# Reshaping a nanobody against a Sel1 repeat protein

Our target is a Sel1 repeat protein from Chromatiaceae.

Target sequence: MPTIHFKTAMAITGFSRATLWRRIKDHPGTSETLGKPKGLRHTRIDLDSALAWAGLMLEDEDRALIPAADAGDAAAQLELGLLFLALTQPECAAHWLHLAAAQEDADAMQWLGKLSARGEGVEQDETKAIEWIKKAAEHGHVIARRQVAELGL

Starting nanobody, numbered sequentially along the chain: EVQLLESGGGLVQPGGSLRLSCAASGRTSRIQAMGWFRQAPGKGREFVATIELIYGDAYYGDSVKGRFTISRDNSKNTAYLQMNSLRAEDTAVYYCAADRRGSAYAEPEEGYDYWGQGTQVTVSS

Here is the predicted structure of the unmutated complex.
Amino acid sequence: MPTIHFKTAMAITGFSRATLWRRIKDHPGTSETLGKPKGLRHTRIDLDSALAWAGLMLEDEDRALIPAADAGDAAAQLELGLLFLALTQPECAAHWLHLAAAQEDADAMQWLGKLSARGEGVEQDETKAIEWIKKAAEHGHVIARRQVAELGL
Amino acid sequence: EVQLLESGGGLVQPGGSLRLSCAASGRTSRIQAMGWFRQAPGKGREFVATIELIYGDAYYGDSVKGRFTISRDNSKNTAYLQMNSLRAEDTAVYYCAADRRGSAYAEPEEGYDYWGQGTQVTVSS
């Protein structure tokens, strides 16, 4: 029975902290806390329970992204972010894309540029979008390098 | 696994038009871009066009810009390449390709994870 961090459960369900704690209280045995003190960082939630609460029906390959992304796998974080874009949940997508970009994934940076320019899952911000495109180009992103060149950045 | 099936190739006169289709099946939720490459006899594969499937941003090779249009229909998991004003140098096998990452490598073929079998386009006077 795979478990995920509380923050990951928030990031795949879109639930508020309060809503997620209420679900845990209403469904005993769906969480565990490792170590002391109790809190968000130390509480892990049963993955299947979190998915059921959110009404997410994922194929096995897509479901497997979540434990890997929770464990810090940058490629899984990118792919999970793109899955949430395909599911039209851009706020969840932005969370995972930011984590992958923090690990220098150039594709995630380029996607964050697109999201920032469009205001999808993040506030629309052309300056931020340009900053993301420049970062992606610095990390070898081919399309981003062309965008930088074409715009004189 | 993703499978790509091309159709719409054939013989056409210079100045004519063709529309290629590429239907994706299998794990299509993981595809973020679809595109077309072509290979003329004795040449390497050349980038033709790609379309990013979430927002519909399209990118074209210089040799086809203004003559070819790529589009998609996400409800059918299909990309289309409308080829207008065809020339003899457009003669090639056209390959559909798909990319899981919305990739940094839209032009280099190494950025695509899945490939179709190819469809022949012949422009002959």

Every structure here is predicted, and every verdict on binding is computed from those structures rather than measured.

## 1. R101N

We begin in the binder's CDR3 loop with R101N, and the calculation disfavors it. Arg101 lies against the target's Leu78, forms salt bridges with Asp105 and Asp107, and makes a backbone hydrogen bond to Trp111. The shorter, neutral asparagine only grazes the target, which suggests that a positive charge reaching this acidic patch is useful. The starting design remains our reference, the best design so far.

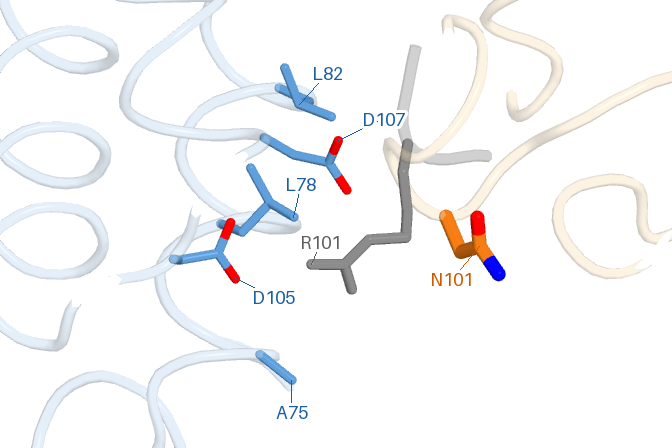
R101N, with the old side chain in gray, the new in orange, and target residues including Leu78, Asp105 and Asp107 in blue. These views use one predicted model apiece and draw its polar contacts as dashes; the text goes by what most predictions agree on, which may be fewer bonds.

## 2. S29L and Q32I

Next come S29L and Q32I in CDR1, which make the nanobody more likely to bind, by the model. Ser29 hardly meets the target, whereas Leu29 rests on its Leu83. Ile32 keeps the glutamine's contact with target Leu82 and adds Trp111.

Better matching of hydrophobic surfaces plausibly outweighs the salt bridges lost by binder Arg27 and Arg101, though we cannot credit either mutation alone. Both enter the reference.

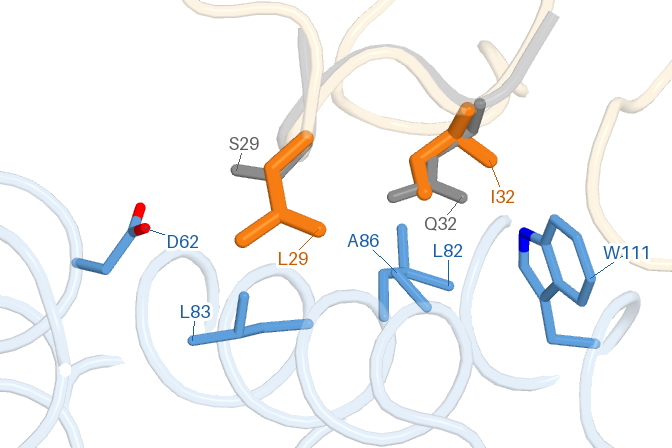
S29L and Q32I beside target Leu82, Leu83, Ala86 and Trp111.

## 3. L53T

The CDR2 mutation L53T is favored by the calculation, and we carry it forward. Neither leucine nor threonine makes a lasting contact with the target here, so the contacts do not explain the gain.

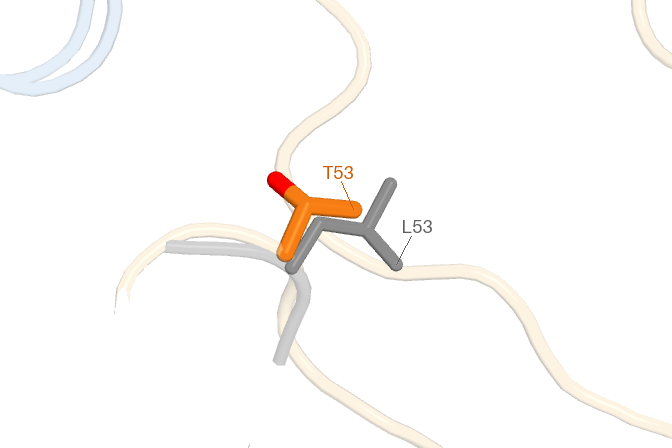
L53T, with no target residue near enough to be drawn.

## 4. L29F, R101V and S103K

Combining L29F, R101V and S103K leaves the prediction about level, and the reference stands. Phe29 covers target Leu83 and Leu87, as leucine now does, and adds Ala86. Val101 gives up the arginine's contacts and sits against target Glu79.

Now notice binder Lys103: it takes over the packing on target Leu78 and the salt bridges to Asp105 and Asp107. The positive charge can apparently be supplied from another position in the loop.

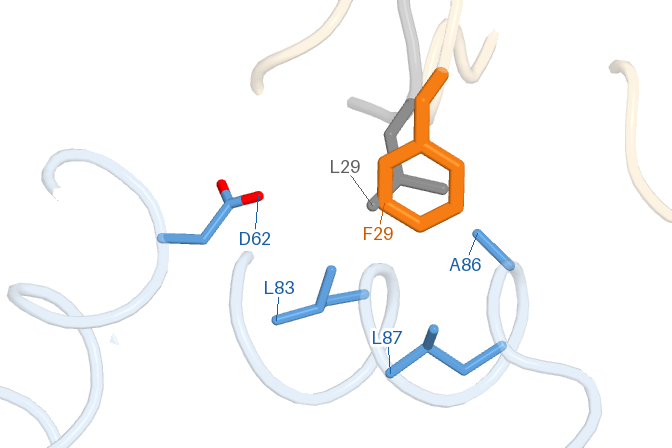
L29F among target Asp62, Leu83, Ala86 and Leu87.

## 5. L29R, R101T and A106P

With L29R, R101T and A106P, the model finds binding less likely, so we keep the reference. Arg29 trades the target's Leu83 and Leu87 for a salt bridge to Glu59. Thr101 loses the bridges to target Asp105 and Asp107, this time with no replacement, while Pro106 touches target Ile143 as alanine did. The binder's Asp62 also loses its bridge to target Arg146. Any of these losses could contribute.

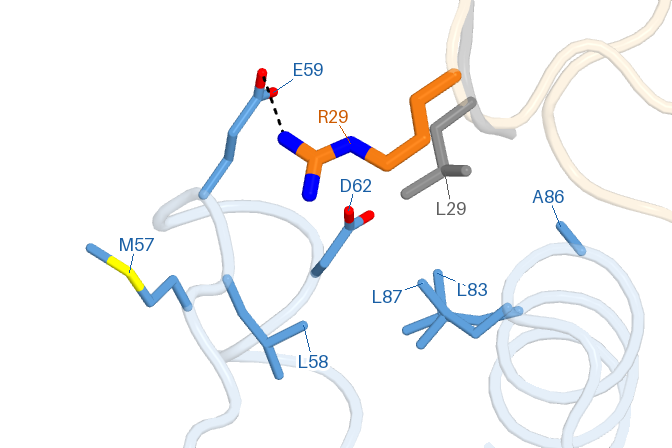
L29R near target Glu59, Asp62, Leu83 and Leu87.

## 6. S103L and E110S

The calculation is essentially indifferent to S103L and E110S, both in CDR3. Leu103 settles against target Ile143, which serine only brushed, and binder position 110 has no stable contact before or after. The added hydrophobic contact brings no clear benefit in this pairing, and the reference is unchanged.

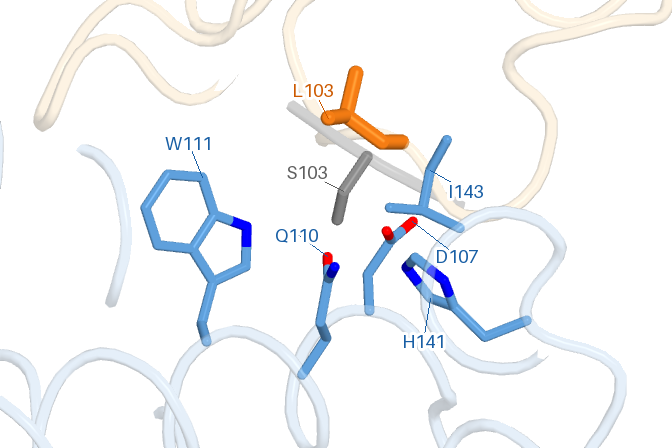
S103L with target Asp107, Trp111, His141 and Ile143.

## 7. P108E

P108E makes the nanobody about as likely to bind as before, by the model. Neither residue at this CDR3 position engages the target steadily, so the new charge has no lasting partner there. We leave the mutation behind.

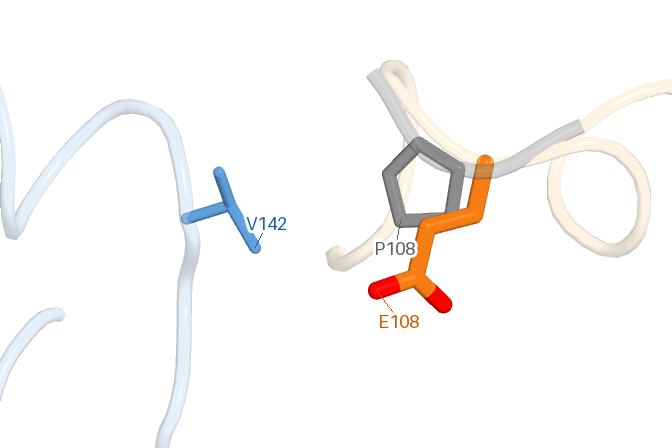
P108E and target Val142.

## 8. L29W, D57Q and G102V

Here we change each CDR, with L29W, D57Q and G102V, and the calculation strongly disfavors the variant. Trp29 retains target Leu83 and Leu87 and reaches Asp62, while Val102 leans on target Trp111. But binder Asp57 had salt bridges to target Lys114 and Arg118, and neutral glutamine manages only a hydrogen bond and packing with Lys114.

Losing that charge pairing is a plausible cause, although the bulky tryptophan or the loss of a flexible glycine could also matter. We keep none of these mutations.

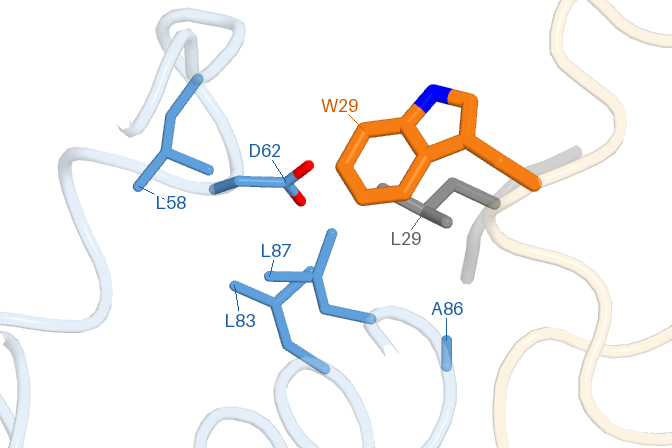
L29W beside target Asp62, Leu83, Ala86 and Leu87.

## 9. D99G, S103L and E110S

Now S103L and E110S return with D99G, and this variant is favored by the calculation. Leu103 again meets target Ile143 and now makes a backbone hydrogen bond to His141. Binder Tyr105 gains contact with target Ala106.

The only difference from variant 6 is D99G, so it tips the balance in this setting, despite having no steady target contact. Perhaps glycine lets CDR3 sit more comfortably. All three mutations join the reference.

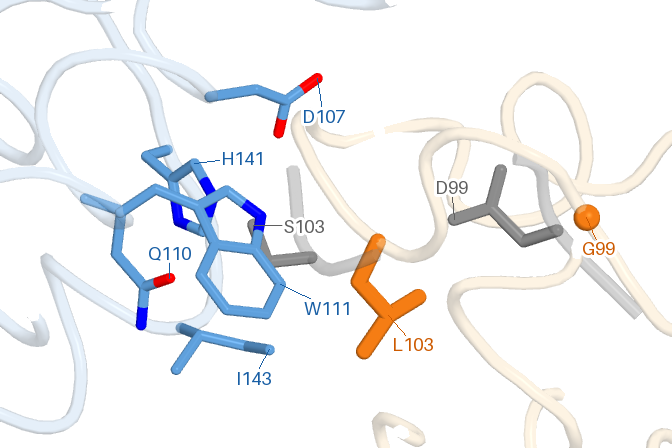
S103L and D99G, with target Asp107, Trp111, His141 and Ile143.

## 10. I54L

I54L, in CDR2, is less likely to bind, by the model. Ile54 fits against target Leu85, Ala86 and Trp111, and leucine lets go of Ala86. Binder Ile32 also loses target Trp111, and binder Tyr59 loses its hydrogen bond to Lys114, while salt bridges shift elsewhere. Since the two side chains are the same size, shape seems to matter here. We retain isoleucine.

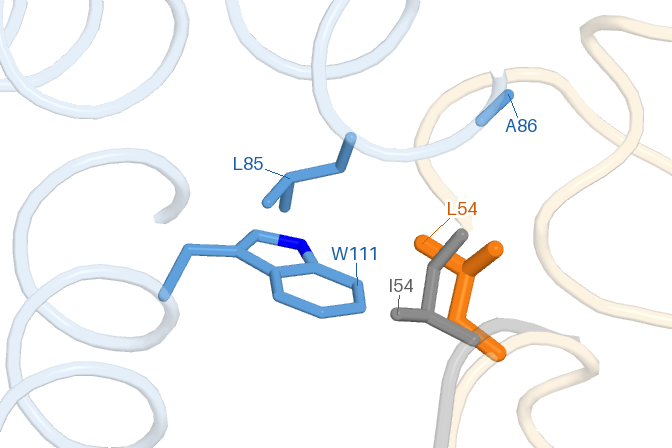
I54L against target Leu85, Ala86 and Trp111.

## 11. E52D and A104K

Together, E52D and A104K are neither favored nor disfavored, so the reference holds. In CDR2, the shorter Asp52 preserves both the packing on target Trp111 and the salt bridge to Lys114. In CDR3, Lys104 loses alanine's backbone hydrogen bond with target Val142, and binder Tyr59 again loses its bond to Lys114. The variant absorbs these losses with no evident net cost.

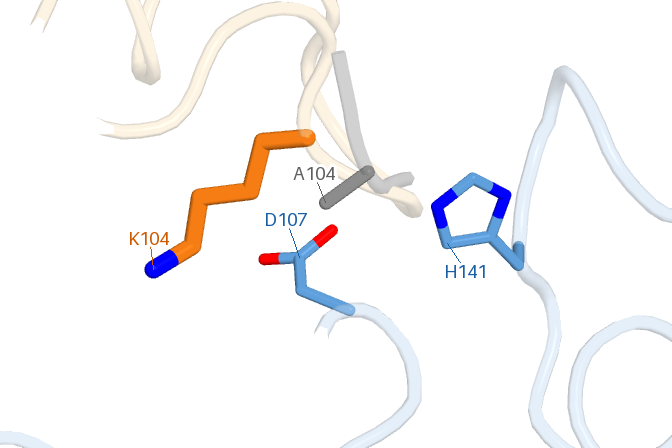
A104K near target Asp107 and His141.

## 12. Y55V

The single CDR2 mutation Y55V makes binding far less likely, by the model. Tyr55 spreads across target Trp111, Lys114, Leu115, Arg118 and Glu120. Valine reaches only Trp111 and Arg118, and neighboring binder Ile54 loses target Ala86. We can infer that the broad aromatic side chain covers a surface that a small branched one cannot. Tyrosine stays.

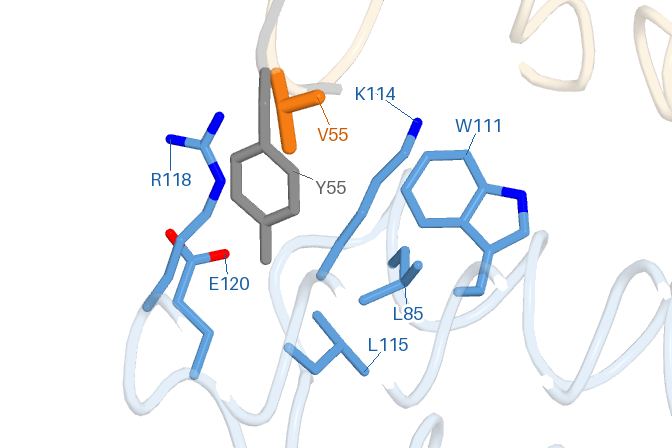
Y55V with target Trp111, Lys114, Leu115, Arg118 and Glu120.

## 13. Y59I, R100G and Y105F

The variant carrying Y59I, R100G and Y105F is disfavored by the calculation, and we set it aside. Ile59 still touches target Ile143 but has no hydroxyl for a hydrogen bond to Lys114. Gly100 replaces an arginine that was only skimming the target. Phe105 exchanges packing on target Ala106 and Gly140 for a backbone hydrogen bond with Val142, and binder Arg30 slips off target Leu83. This variant alone cannot separate those effects.

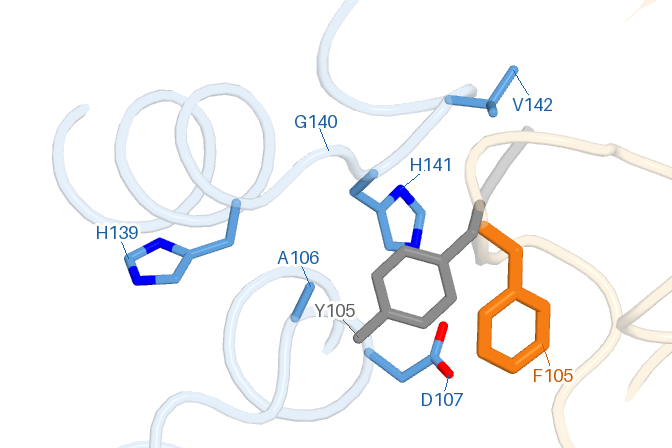
Y105F beside target Ala106, Asp107, Gly140 and Val142.

## 14. I54F and A104V

For I54F with A104V, the model says binding is less likely, and neither is adopted. Phe54 touches the same target residues as isoleucine. Val104 packs against target Val142 but loses the backbone hydrogen bond, and binder Leu29 loses target Leu87. A preference for isoleucine's shape would agree with variant 10, though valine may share the blame.

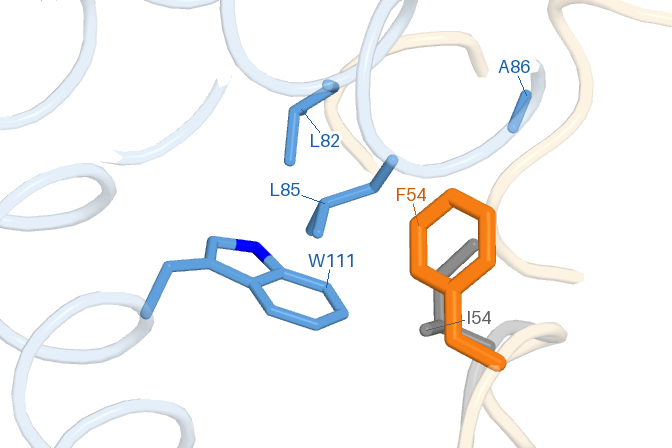
I54F among target Leu82, Leu85, Ala86 and Trp111.

## 15. Y105F

On its own, Y105F leaves the calculation about where it was, and the reference keeps tyrosine. Phenylalanine loses the packing on target Ala106 and Gly140 and makes only glancing contacts, so that packing and the hydroxyl appear dispensable. The setback in variant 13 therefore more probably involves Y59I, R100G or the combination.

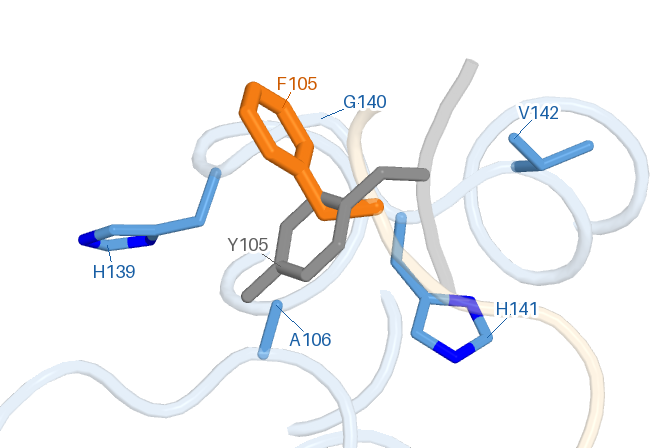
Y105F with target Ala106, Gly140, His141 and Val142.

## 16. R30A, E52L and L103V

R30A, E52L and L103V together are heavily disfavored by the calculation. Binder Arg30 lies along target Asp62, Leu65 and Leu83 and forms salt bridges with Asp62 and Glu79; alanine loses all of this. Leu52 keeps target Trp111 but cannot pair with Lys114. Val103 keeps target Ile143 but loses the backbone bond to His141.

Binder Asp57 also parts from target Arg118. Lost charge pairing on both the acidic and basic patches is a likely explanation, though no mutation is isolated. We stay with the reference.

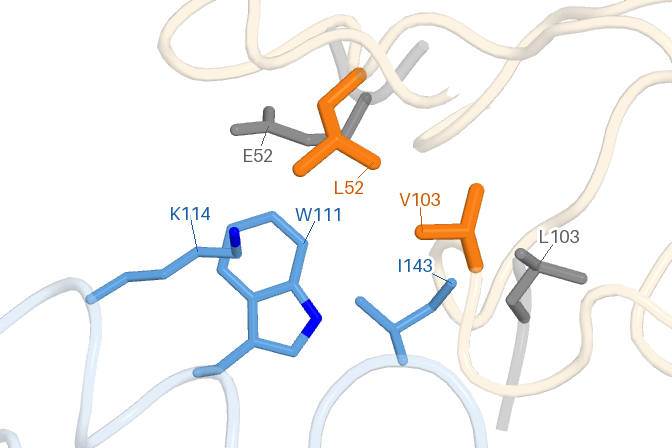
L103V and E52L near target Trp111, Lys114 and Ile143.

## 17. R27N and A104L

With R27N and A104L, binding is about equally likely, by the model. In CDR1, Asn27 replaces salt bridges to target Glu59 and Glu61 with hydrogen bonds to Glu61 and Asp62. Leu104 keeps the backbone bond with target Val142, adds one to His141, and rests against Val142 and Ile143. Gains and losses may cancel, or both may be small. The reference does not change.

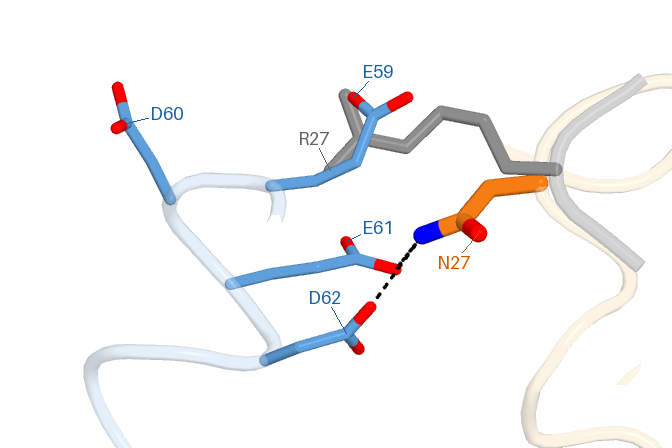
R27N beside target Glu59, Asp60, Glu61 and Asp62.

## What this target wants from a binder

The best design overall is variant 9, which carries S29L, Q32I, L53T, D99G, S103L and E110S. The calculation strongly favors it over the start, and its interface is predicted with confidence.

Final sequence: EVQLLESGGGLVQPGGSLRLSCAASGRTLRIIAMGWFRQAPGKGREFVATIETIYGDAYYGDSVKGRFTISRDNSKNTAYLQMNSLRAEDTAVYYCAAGRRGLAYAEPESGYDYWGQGTQVTVSS

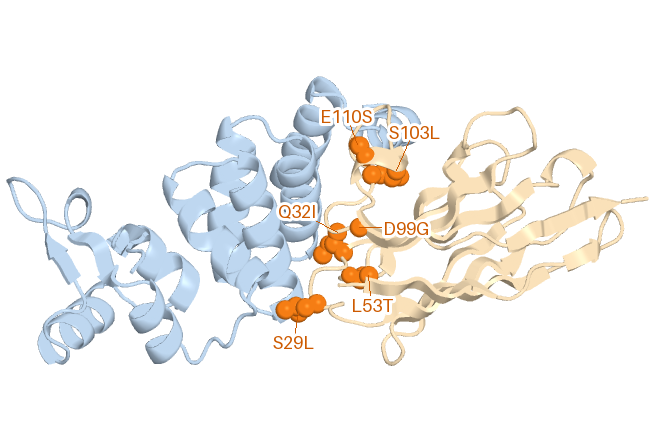
The whole final complex, with the target in pale blue, the binder in pale orange, and side chains that differ from the start as orange spheres.

The predictions favor hydrophobic side chains over the target's leucine-rich helix and Trp111: binder Leu29, Ile32 and Ile54, with the large aromatic Tyr55 alongside. They also appear to favor complementary charges, with binder Arg30 facing target Asp62 and Glu79, and acids at binder positions 52 and 57 facing the patch formed by Lys114 and Arg118. That evidence comes from combined mutations.

In CDR3, they favor Gly99 in the company of Leu103 and Ser110, with the loop hydrogen bonding through its backbone to target His141 and Val142. A long, positive side chain near target Leu78 also seems useful, although Arg101's salt bridges do not persist in the final model. Binder positions 27, 105 and 108 look more forgiving.

By these predictions, we should avoid shrinking Tyr55, reshaping Ile54, removing Arg101 without a substitute, or stripping the charges from binder positions 30, 52 and 57.